# Reshaping a minibinder against DNA topoisomerase IV

The starting design is a helical, 91-residue minibinder that lays its second helix across strands and loops of its target, listed as DNA topoisomerase IV and possibly just one domain.

Target sequence: MKKLLLLPLLLLFISCYNVERDCKDFRTGKFSFEYEVDGVKKTTVFERNDSLEIETYDGKTDTASIRWINDCEYILKKLHPKNMAEEKSIEMKILTTSENTYTFEFGMVGIPGKQKGIVTKLAD

Starting design: SKIKEYFAKTKKEAESLNDSYSPAFLNIMLNALLYDAKEEIVKDFKNKEELEEILSKIIEEEMEIGINKGLPLMEILDIILSKIEEVVESQ

In silico complex, binder last:
């Protein structure tokens, strides 16, 4: 009987290690996103504050508004859409976190097909 | 044909986005364009629900495969549009 109670209690302690606190460490800051093109590793840099996410790629800047659904999920919407694809909202979901990295997935709201990636926090 | 016209429109719009976004964001933009094109294509067919399921599976599977292989995004688009055309022409 004691062994059966100790095992569930130990699992509860592990489960109480709060993933939500970990996601909050990544709410704002400067970040990098890594990807591969033709087997070559490439990186983009983006910045997030309380209201905006700003990405710079190949010298070009893209700005979107942020709306957090919960500690680990938020919606991006392009501020100045040029076409119908850009008018669609993007859902972003942090999947796992560590000290200075997180994994995430993202895609268009209501459209199947998600991208996955790893993000490194560069600065607060 | 009307289908080739939709394909040309989709490809042209994808090319116009290419210089504006990182590949990761371009991927989800292309996906949205492909699903929008699918919606327009299936309207012309009596079996649109069945066709929609088939085409949606092609888009989802080929996009995932191409991304995982690291293929150029425009090549992935060409593969998907070719497979969609093949299915549609068999109807």
């Amino acid at each position: 009987m004691k062994k059966l109670l100790l095992l569930p209690l130990l699992l509860l302690f592990i489960s109480c290690y709060n993933v939500e606190r970990d996601c909050k460490d990544f709410r704002t800051g400067k970040f990098s996103f890594e990807y591969e093109v033709d087997g070559v590793k490439k990186t983009t840099v983006f910045e997030r504050n309380d209201s905006l996410e700003i990405e710079t790629y190949d010298g070009k800047t893209d700005t979107a508004s942020i709306r957090w659904i919960n500690d680990c999920e938020y919606i991006l919407k392009k501020l100045h859409p040029k076409n119908m694809a850009e008018e669609k909202s993007i859902e972003m979901k942090i999947l796992t976190t560590s000290e200075n990295t997180y994994t995430f997935e993202f895609g268009m709201v209501g459209i199947p097909g998600k991208q996955k990636g790893i993000v490194t926090k560069l600065a607060d | 044909s009307k289908i080739k016209e939709y394909f040309a429109k989709t490809k042209k719009e994808a090319e116009s986005l290419n210089d504006s976004y990182s590949p990761a964001f371009l991927n989800i933009m292309l996906n949205a364009l492909l699903y929008d094109a699918k919606e327009e294509i299936v309207k012309d067919f009596k079996n649109k629900e069945e066709l929609e399921e088939i085409l949606s599976k092609i888009i989802e599977e080929e996009m995932e495969i191409g991304i995982n292989k690291g293929l150029p995004l425009m090549e992935i688009l060409d593969i998907i549009l070719s497979k969609i055309e093949e299915v549609v022409e068999s109807q």

On binder helix 2, Ala24, Phe25 and Ile28 gather around target Phe106, while Asn31 and Tyr35 meet the loop holding target Pro112. Just before the helix, Ser22 hydrogen-bonds to target Glu55.

Residues belong to the binder unless marked as the target's, and the parent is the best design so far. Nothing is measured in a lab: structures and outcomes alike are computed.

## Mutant 1

How does Leu17→Ile/Tyr35→Gln/Leu71→Ser compare with the starting design?

Result: It scores below the start, which remains the parent. Gln35 still meets target Ile111 and Pro112, but Ile17 loses helix 1's contact with target Glu86, and Ser71 leaves the interface. Ala32 and Leu33 also lose contacts, suggesting a looser fit.

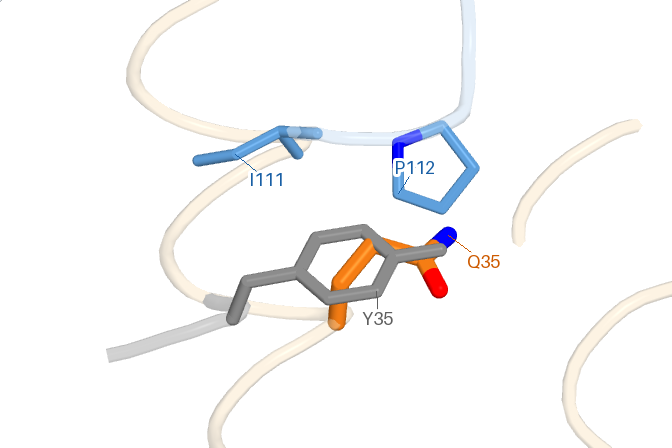
Tyr35→Gln, with the old side chain gray, the new one orange, and target Ile111 and Pro112 blue. Throughout, dashed lines are the polar contacts of just the one model drawn; the text counts only contacts that most of the models share.

## Mutant 2

What does Asn31→Met/Tyr35→Leu do on helix 2?

Result: Predicted binding is weaker. Methionine cannot replace Asn31's hydrogen bond to the backbone of target Pro112, and Leu35 keeps only target Ile111 of tyrosine's partners. Either loss could matter.

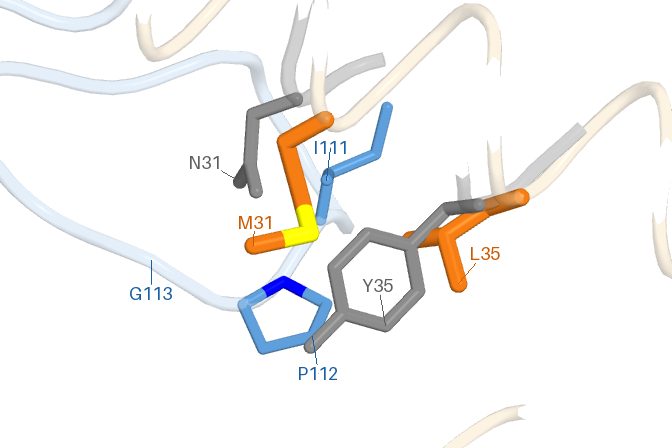
Asn31→Met/Tyr35→Leu beside target Ile111, Pro112 and Gly113.

## Mutant 3

How does Phe25→His/Asn27→Thr/Ile28→Phe fare?

Result: It scores far below the parent. There, Phe25 and Ile28 rest against target Ile90 and Phe106, and Asn27 hydrogen-bonds to target Gln115. Added polarity at 25 or bulk at 28 may disrupt this patch, but the mutant cannot be placed reliably enough to tell.

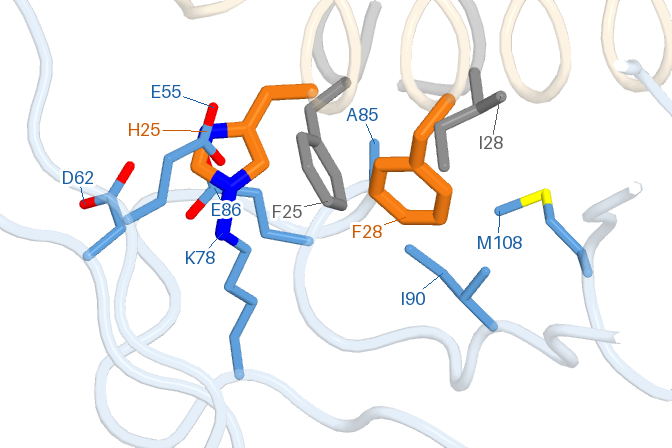
Phe25→His/Ile28→Phe near target Glu55, Ile90 and Met108.

## Mutant 4

What follows from Phe25→Val/Met29→Val/Asn31→Ser?

Result: This is expected to be a much weaker binder. Shorter side chains may fail to reach where Phe25 meets target Phe106, Met29 meets target Met108, and Asn31 meets target Pro112. No dependable model of the complex emerges to check this.

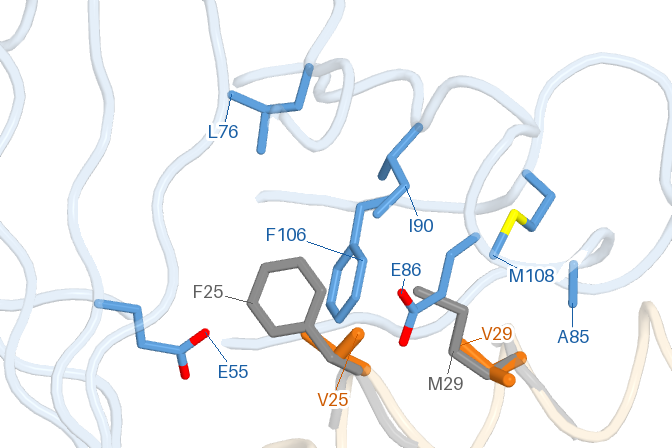
Phe25→Val/Met29→Val among target Ala85, Ile90, Phe106 and Met108.

## Mutant 5

Where does Ala24→Gln/Phe25→Asp land?

Result: It scores far below the parent. Polar groups replace side chains that lie against target Phe33, Ile90 and Phe106. Burying them is probably costly, though how this mutant sits is uncertain.

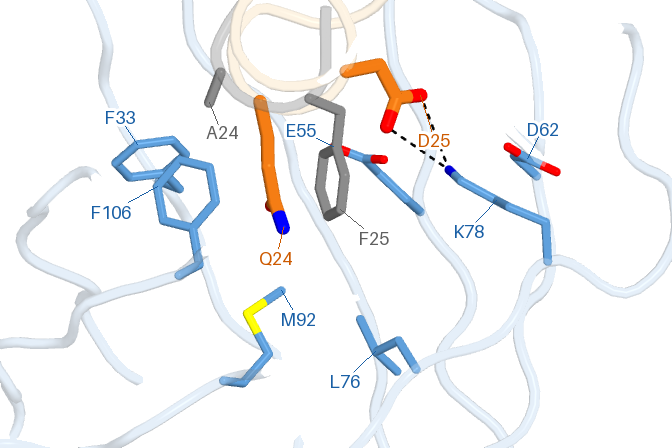
Ala24→Gln/Phe25→Asp near target Phe33, Met92 and Phe106.

## Mutant 6

What is the effect of Ser22→Asp/Tyr35→Leu/Ile67→Phe?

Result: Predicted binding is weaker. Ser22's hydrogen bond to target Glu55 gives way to neighbouring negative charges, which likely repel. Leu35 also loses target Ile111, while Phe67 on helix 3 only grazes the target.

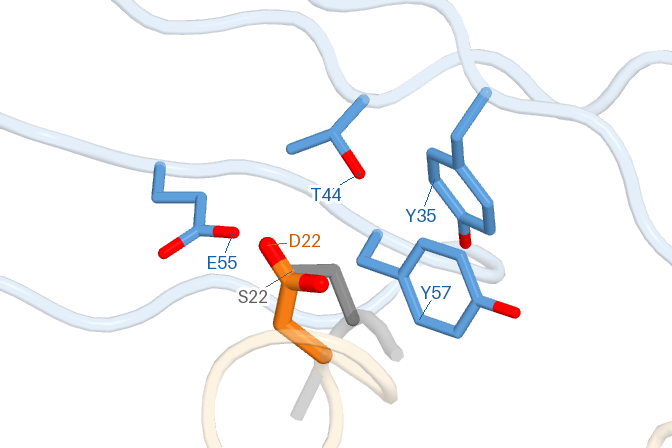
Ser22→Asp beside target Thr44, Glu55 and Tyr57.

## Mutant 7

How does Asp19→Glu/Ser22→Asn/Ile28→Val compare?

Result: It scores above the parent and replaces it. Uncharged Asn22 keeps the hydrogen bond to target Glu55 and adds a backbone one with target Tyr57. Val28 gives up target Ile90 and Glu19 loses a backbone bond with target Lys60, but Ala24 gains target Tyr35 and Phe25 gains target Met92. The helix may settle more snugly, though no substitution can take sole credit.

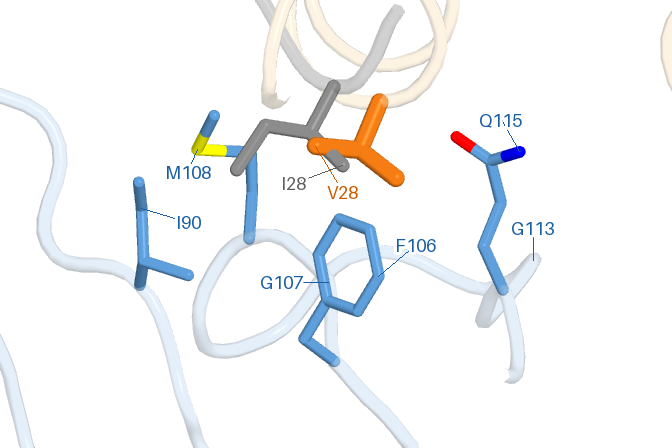
Ile28→Val among target Ile90, Phe106, Met108 and Gln115.

## Mutant 8

What happens with Asn27→Pro/Asp78→Asn?

Result: Predicted binding is stronger, and both substitutions carry forward. Pro27 touches target Gln115 as asparagine does, Pro23 gains target Lys42, and position 78 on helix 4 stays off the interface. Proline may stiffen the early part of helix 2, but the contacts explain little.

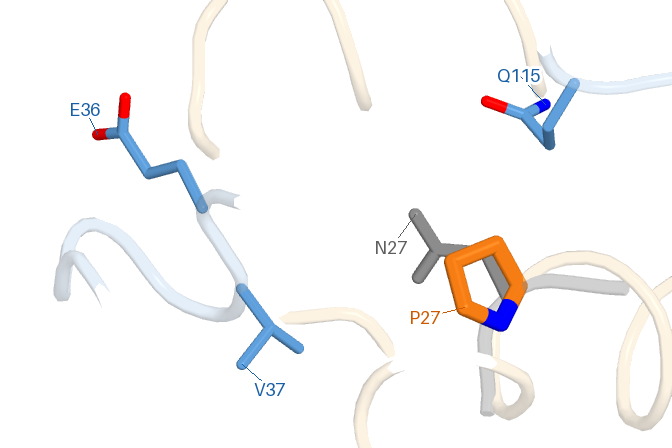
Asn27→Pro near target Glu36, Val37 and Gln115.

## Mutant 9

How does Glu5→Lys/Gly70→Ser fare?

Result: It scores about level with the parent, which is retained. Position 5 has no lasting contact either way, and loop position 70 merely shifts from brushing target Gly39 to brushing target Glu36.

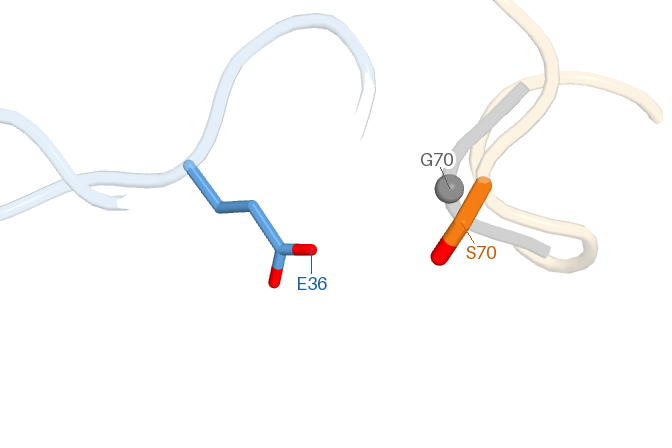
Gly70→Ser beside target Glu36.

## Mutant 10

What does Phe25→Met/Met29→Leu do?

Result: Predicted binding is much weaker. Met25 retains target Ile90 and Phe106 but lacks the ring's contacts with target Glu55 and Leu76. Leu29 preserves those with target Ala85 and Met108. A flexible chain may fill the space at 25 poorly, although Leu29 could contribute.

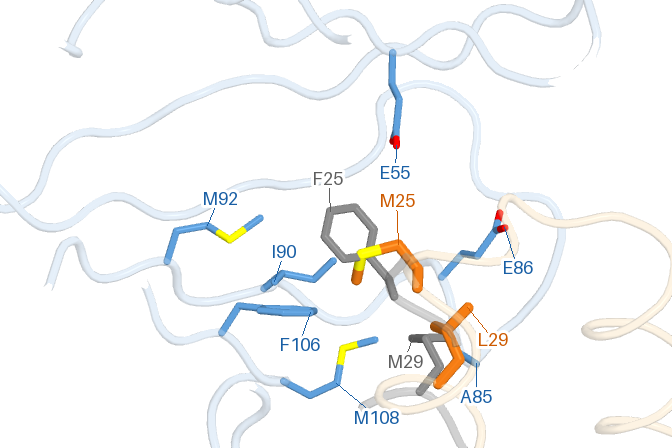
Phe25→Met/Met29→Leu among target Ala85, Ile90, Phe106 and Met108.

## Mutant 11

Where does Pro23→Trp/Val28→Ser land?

Result: It scores far below the parent. Trp23 loses proline's close fit against target Tyr35, Lys42 and Tyr57. Ser28 hydrogen-bonds to target Gln115 but leaves target Phe106 and Gly107. The new bonds apparently cannot repay the lost packing.

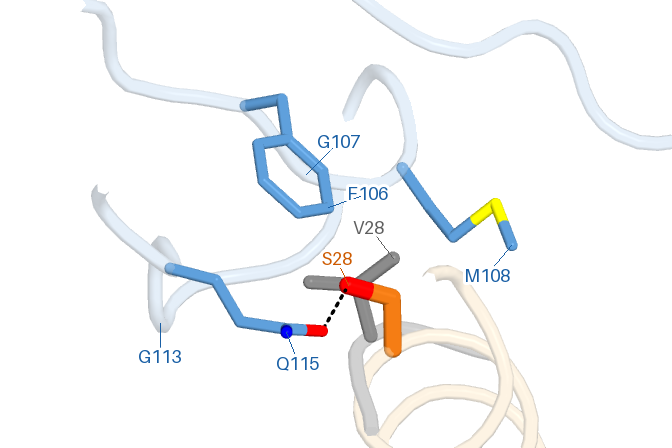
Val28→Ser near target Phe106, Met108 and Gln115.

## Mutant 12

What follows from Val28→Ile/Phe45→Pro/Asn78→Asp?

Result: The mutant is expected to be a weaker binder. Ile28 keeps valine's partners and regains target Ile90, so the contacts do not explain the decline. Positions 45 and 78 lie off the interface and might act through the binder's fold or charge.

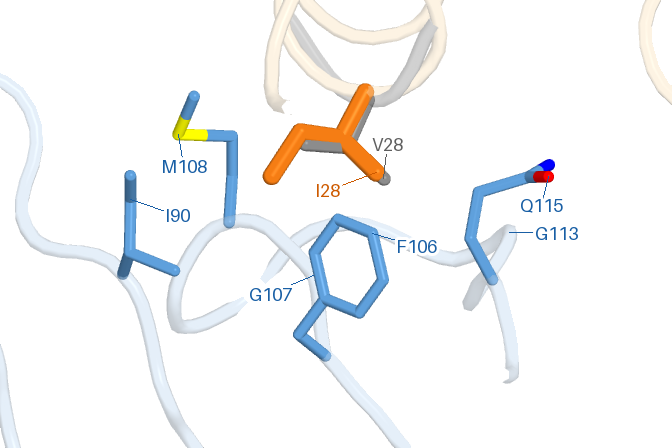
Val28→Ile among target Ile90, Phe106, Met108 and Gln115.

## Mutant 13

How does Tyr21→Phe/Pro23→Trp/Phe25→Tyr compare?

Result: Predicted binding is far weaker. Phe21 still meets target Glu86, but Trp23 leaves the rings of target Tyr35 and Tyr57. Tyr25 adds a hydrogen bond to target Glu55, which may not offset that loss or the cost of burying a hydroxyl.

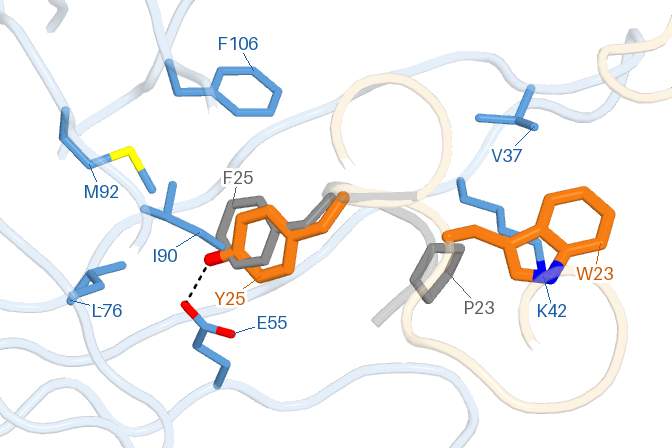
Pro23→Trp/Phe25→Tyr near target Val37, Lys42, Glu55 and Phe106.

## Mutant 14

What happens with Asn22→Tyr/Pro23→Trp?

Result: It scores below the parent. Tyr22 leans on target Lys78, abandoning asparagine's hydrogen bonds to target Thr44 and Glu55. Trp23 keeps proline's partners this time, so the lost bonds are a plausible cause, though not an isolated one.

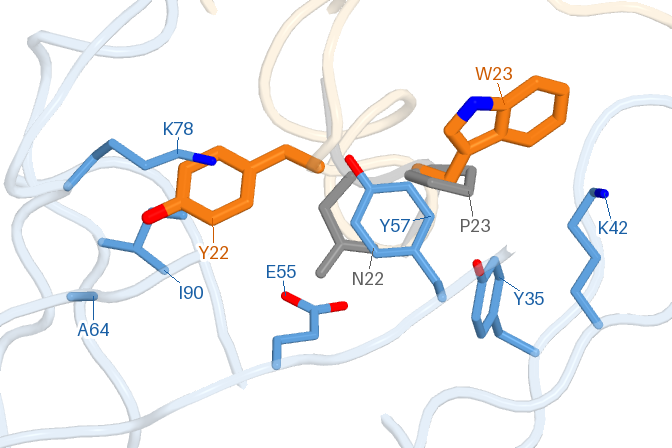
Asn22→Tyr/Pro23→Trp among target Tyr35, Glu55, Tyr57 and Lys78.

## Mutant 15

What is the effect of Glu19→Gln/Tyr35→Thr/Leu73→Ile?

Result: A weaker binder is expected. Position 19 stays marginal, Thr35 loses target Pro112, and Ile73 on helix 4 loses target Val37 while keeping its backbone bond with target Asp38. Reduced packing at both sites may be responsible.

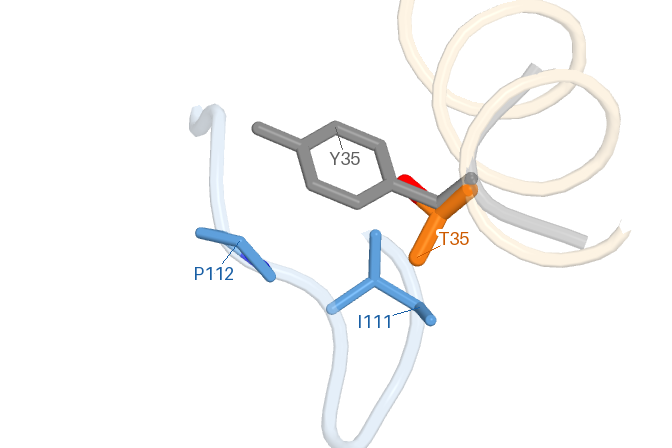
Tyr35→Thr beside target Ile111 and Pro112.

## Mutant 16

How does Asn31→Asp/Tyr35→Leu fare?

Result: It scores far below the parent. Aspartate lacks the amide that donates a hydrogen bond to the backbone of target Pro112, and Leu35 only skims target Ile111. The drop exceeds that of mutant 2, hinting that charge at 31 is especially unwelcome, although the parents differ.

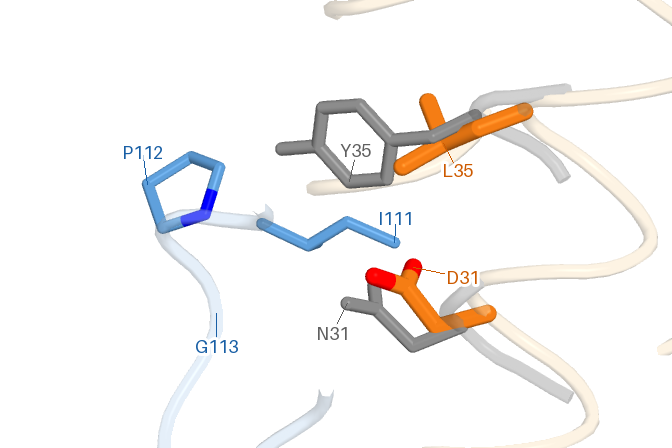
Asn31→Asp/Tyr35→Leu beside target Ile111, Pro112 and Gly113.

## Mutant 17

What does Leu26→Thr/Gly70→Ser do?

Result: Predicted binding is stronger, and this becomes the parent. Ser70 hydrogen-bonds to target Glu36, as glycine's bare side position cannot, while Ser16 and Ser20 gain bonds to target Asn83 and Glu86. Position 26 makes no stable contact before or after. Since mutant 9 carries Ser70 without benefit, Thr26 may help indirectly.

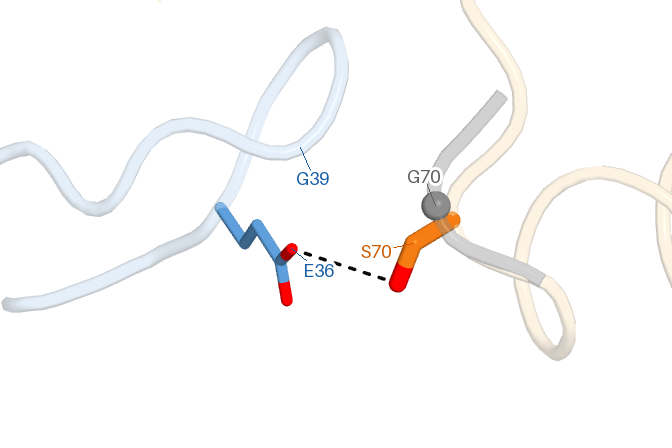
Gly70→Ser near target Glu36 and Gly39.

## Mutant 18

Where does Glu13→Arg/Phe25→Asp land?

Result: It is expected to be a much weaker binder. Position 13 stays peripheral. Asp25 forms a salt bridge with target Lys78, but sits near negatively charged target Asp62 and forfeits the ring's contacts with target Ile90, Met92 and Phe106, probably the greater cost.

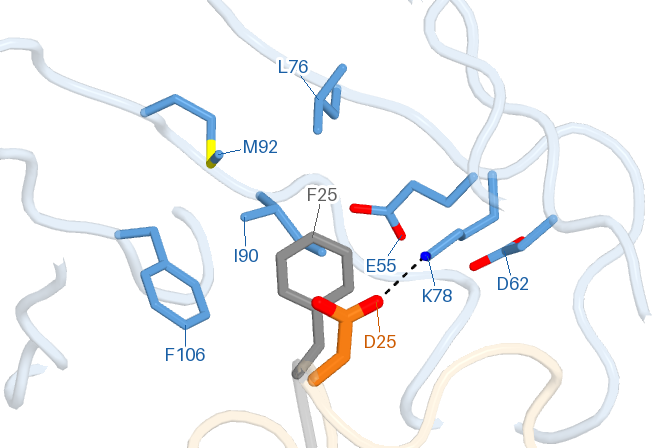
Phe25→Asp among target Asp62, Lys78, Ile90, Met92 and Phe106.

## Mutant 19

How does Ser16→Trp/Leu17→Thr/Tyr21→Asp compare?

Result: It scores far below the parent. Trp16 loses the backbone bond with target Asn83, though Thr17 now bonds to that residue. Asp21 forms salt bridges with target Lys60 and Lys82 but loses tyrosine's contact with target Asp62. Asn22 and Phe25 also shed some packing, so the losses may outweigh the new charge pairs.

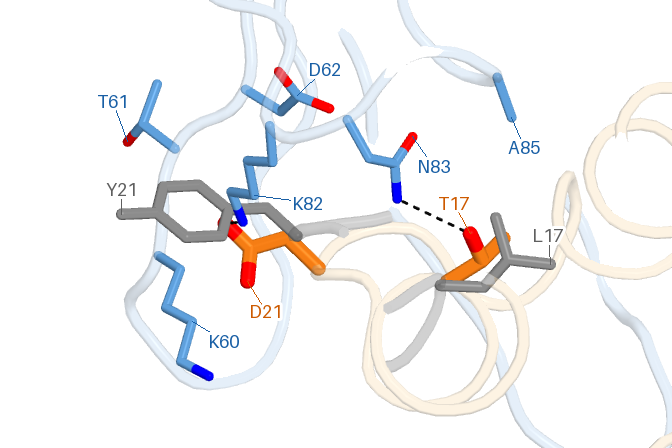
Leu17→Thr/Tyr21→Asp near target Lys60, Asp62, Lys82 and Asn83.

## What the target wants

The best design is mutant 17, which scores far above the start and has a confidently predicted interface. It carries Asp19→Glu/Ser22→Asn/Leu26→Thr/Asn27→Pro/Ile28→Val/Gly70→Ser/Asp78→Asn.

Final design: SKIKEYFAKTKKEAESLNESYNPAFTPVMLNALLYDAKEEIVKDFKNKEELEEILSKIIEEEMEIGINKSLPLMEILNIILSKIEEVVESQ

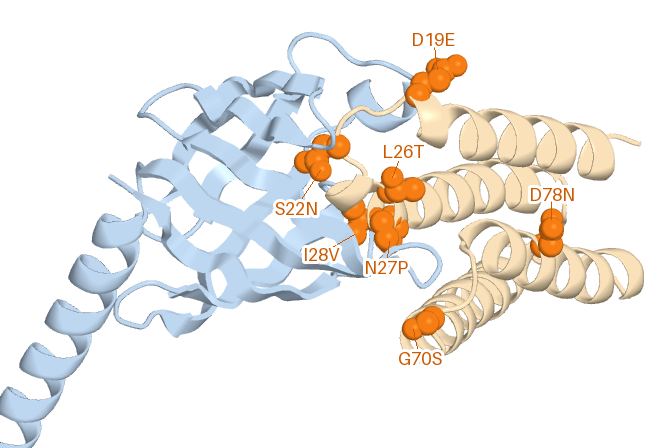
The final complex, with the target pale blue, the binder pale orange, and side chains that differ from the start as orange spheres.

Because every mutant combines substitutions, preferences at single positions are inferences. The predictions favor a nonpolar face on helix 2: Pro23 against target Tyr35 and Tyr57, Ala24 against target Phe33, Phe25 against target Ile90, Met92 and Phe106, and Val28 and Met29 beside target Met108. Phenylalanine at 25 has the strongest support, since every mutant replacing it scores far below its parent.

Around that core, they favor uncharged hydrogen-bonding groups: Asn22 for target Thr44 and Glu55, Asn31 for the backbone of target Pro112, and perhaps Ser70 for target Glu36. At the edges, they favor tyrosine rings at 21 and 35 and leucine at 73.

They disfavor negative charge at 21, 22, 25 and 31, tryptophan at 23, smaller side chains at 35, and giving up nonpolar packing to gain a hydrogen bond or salt bridge.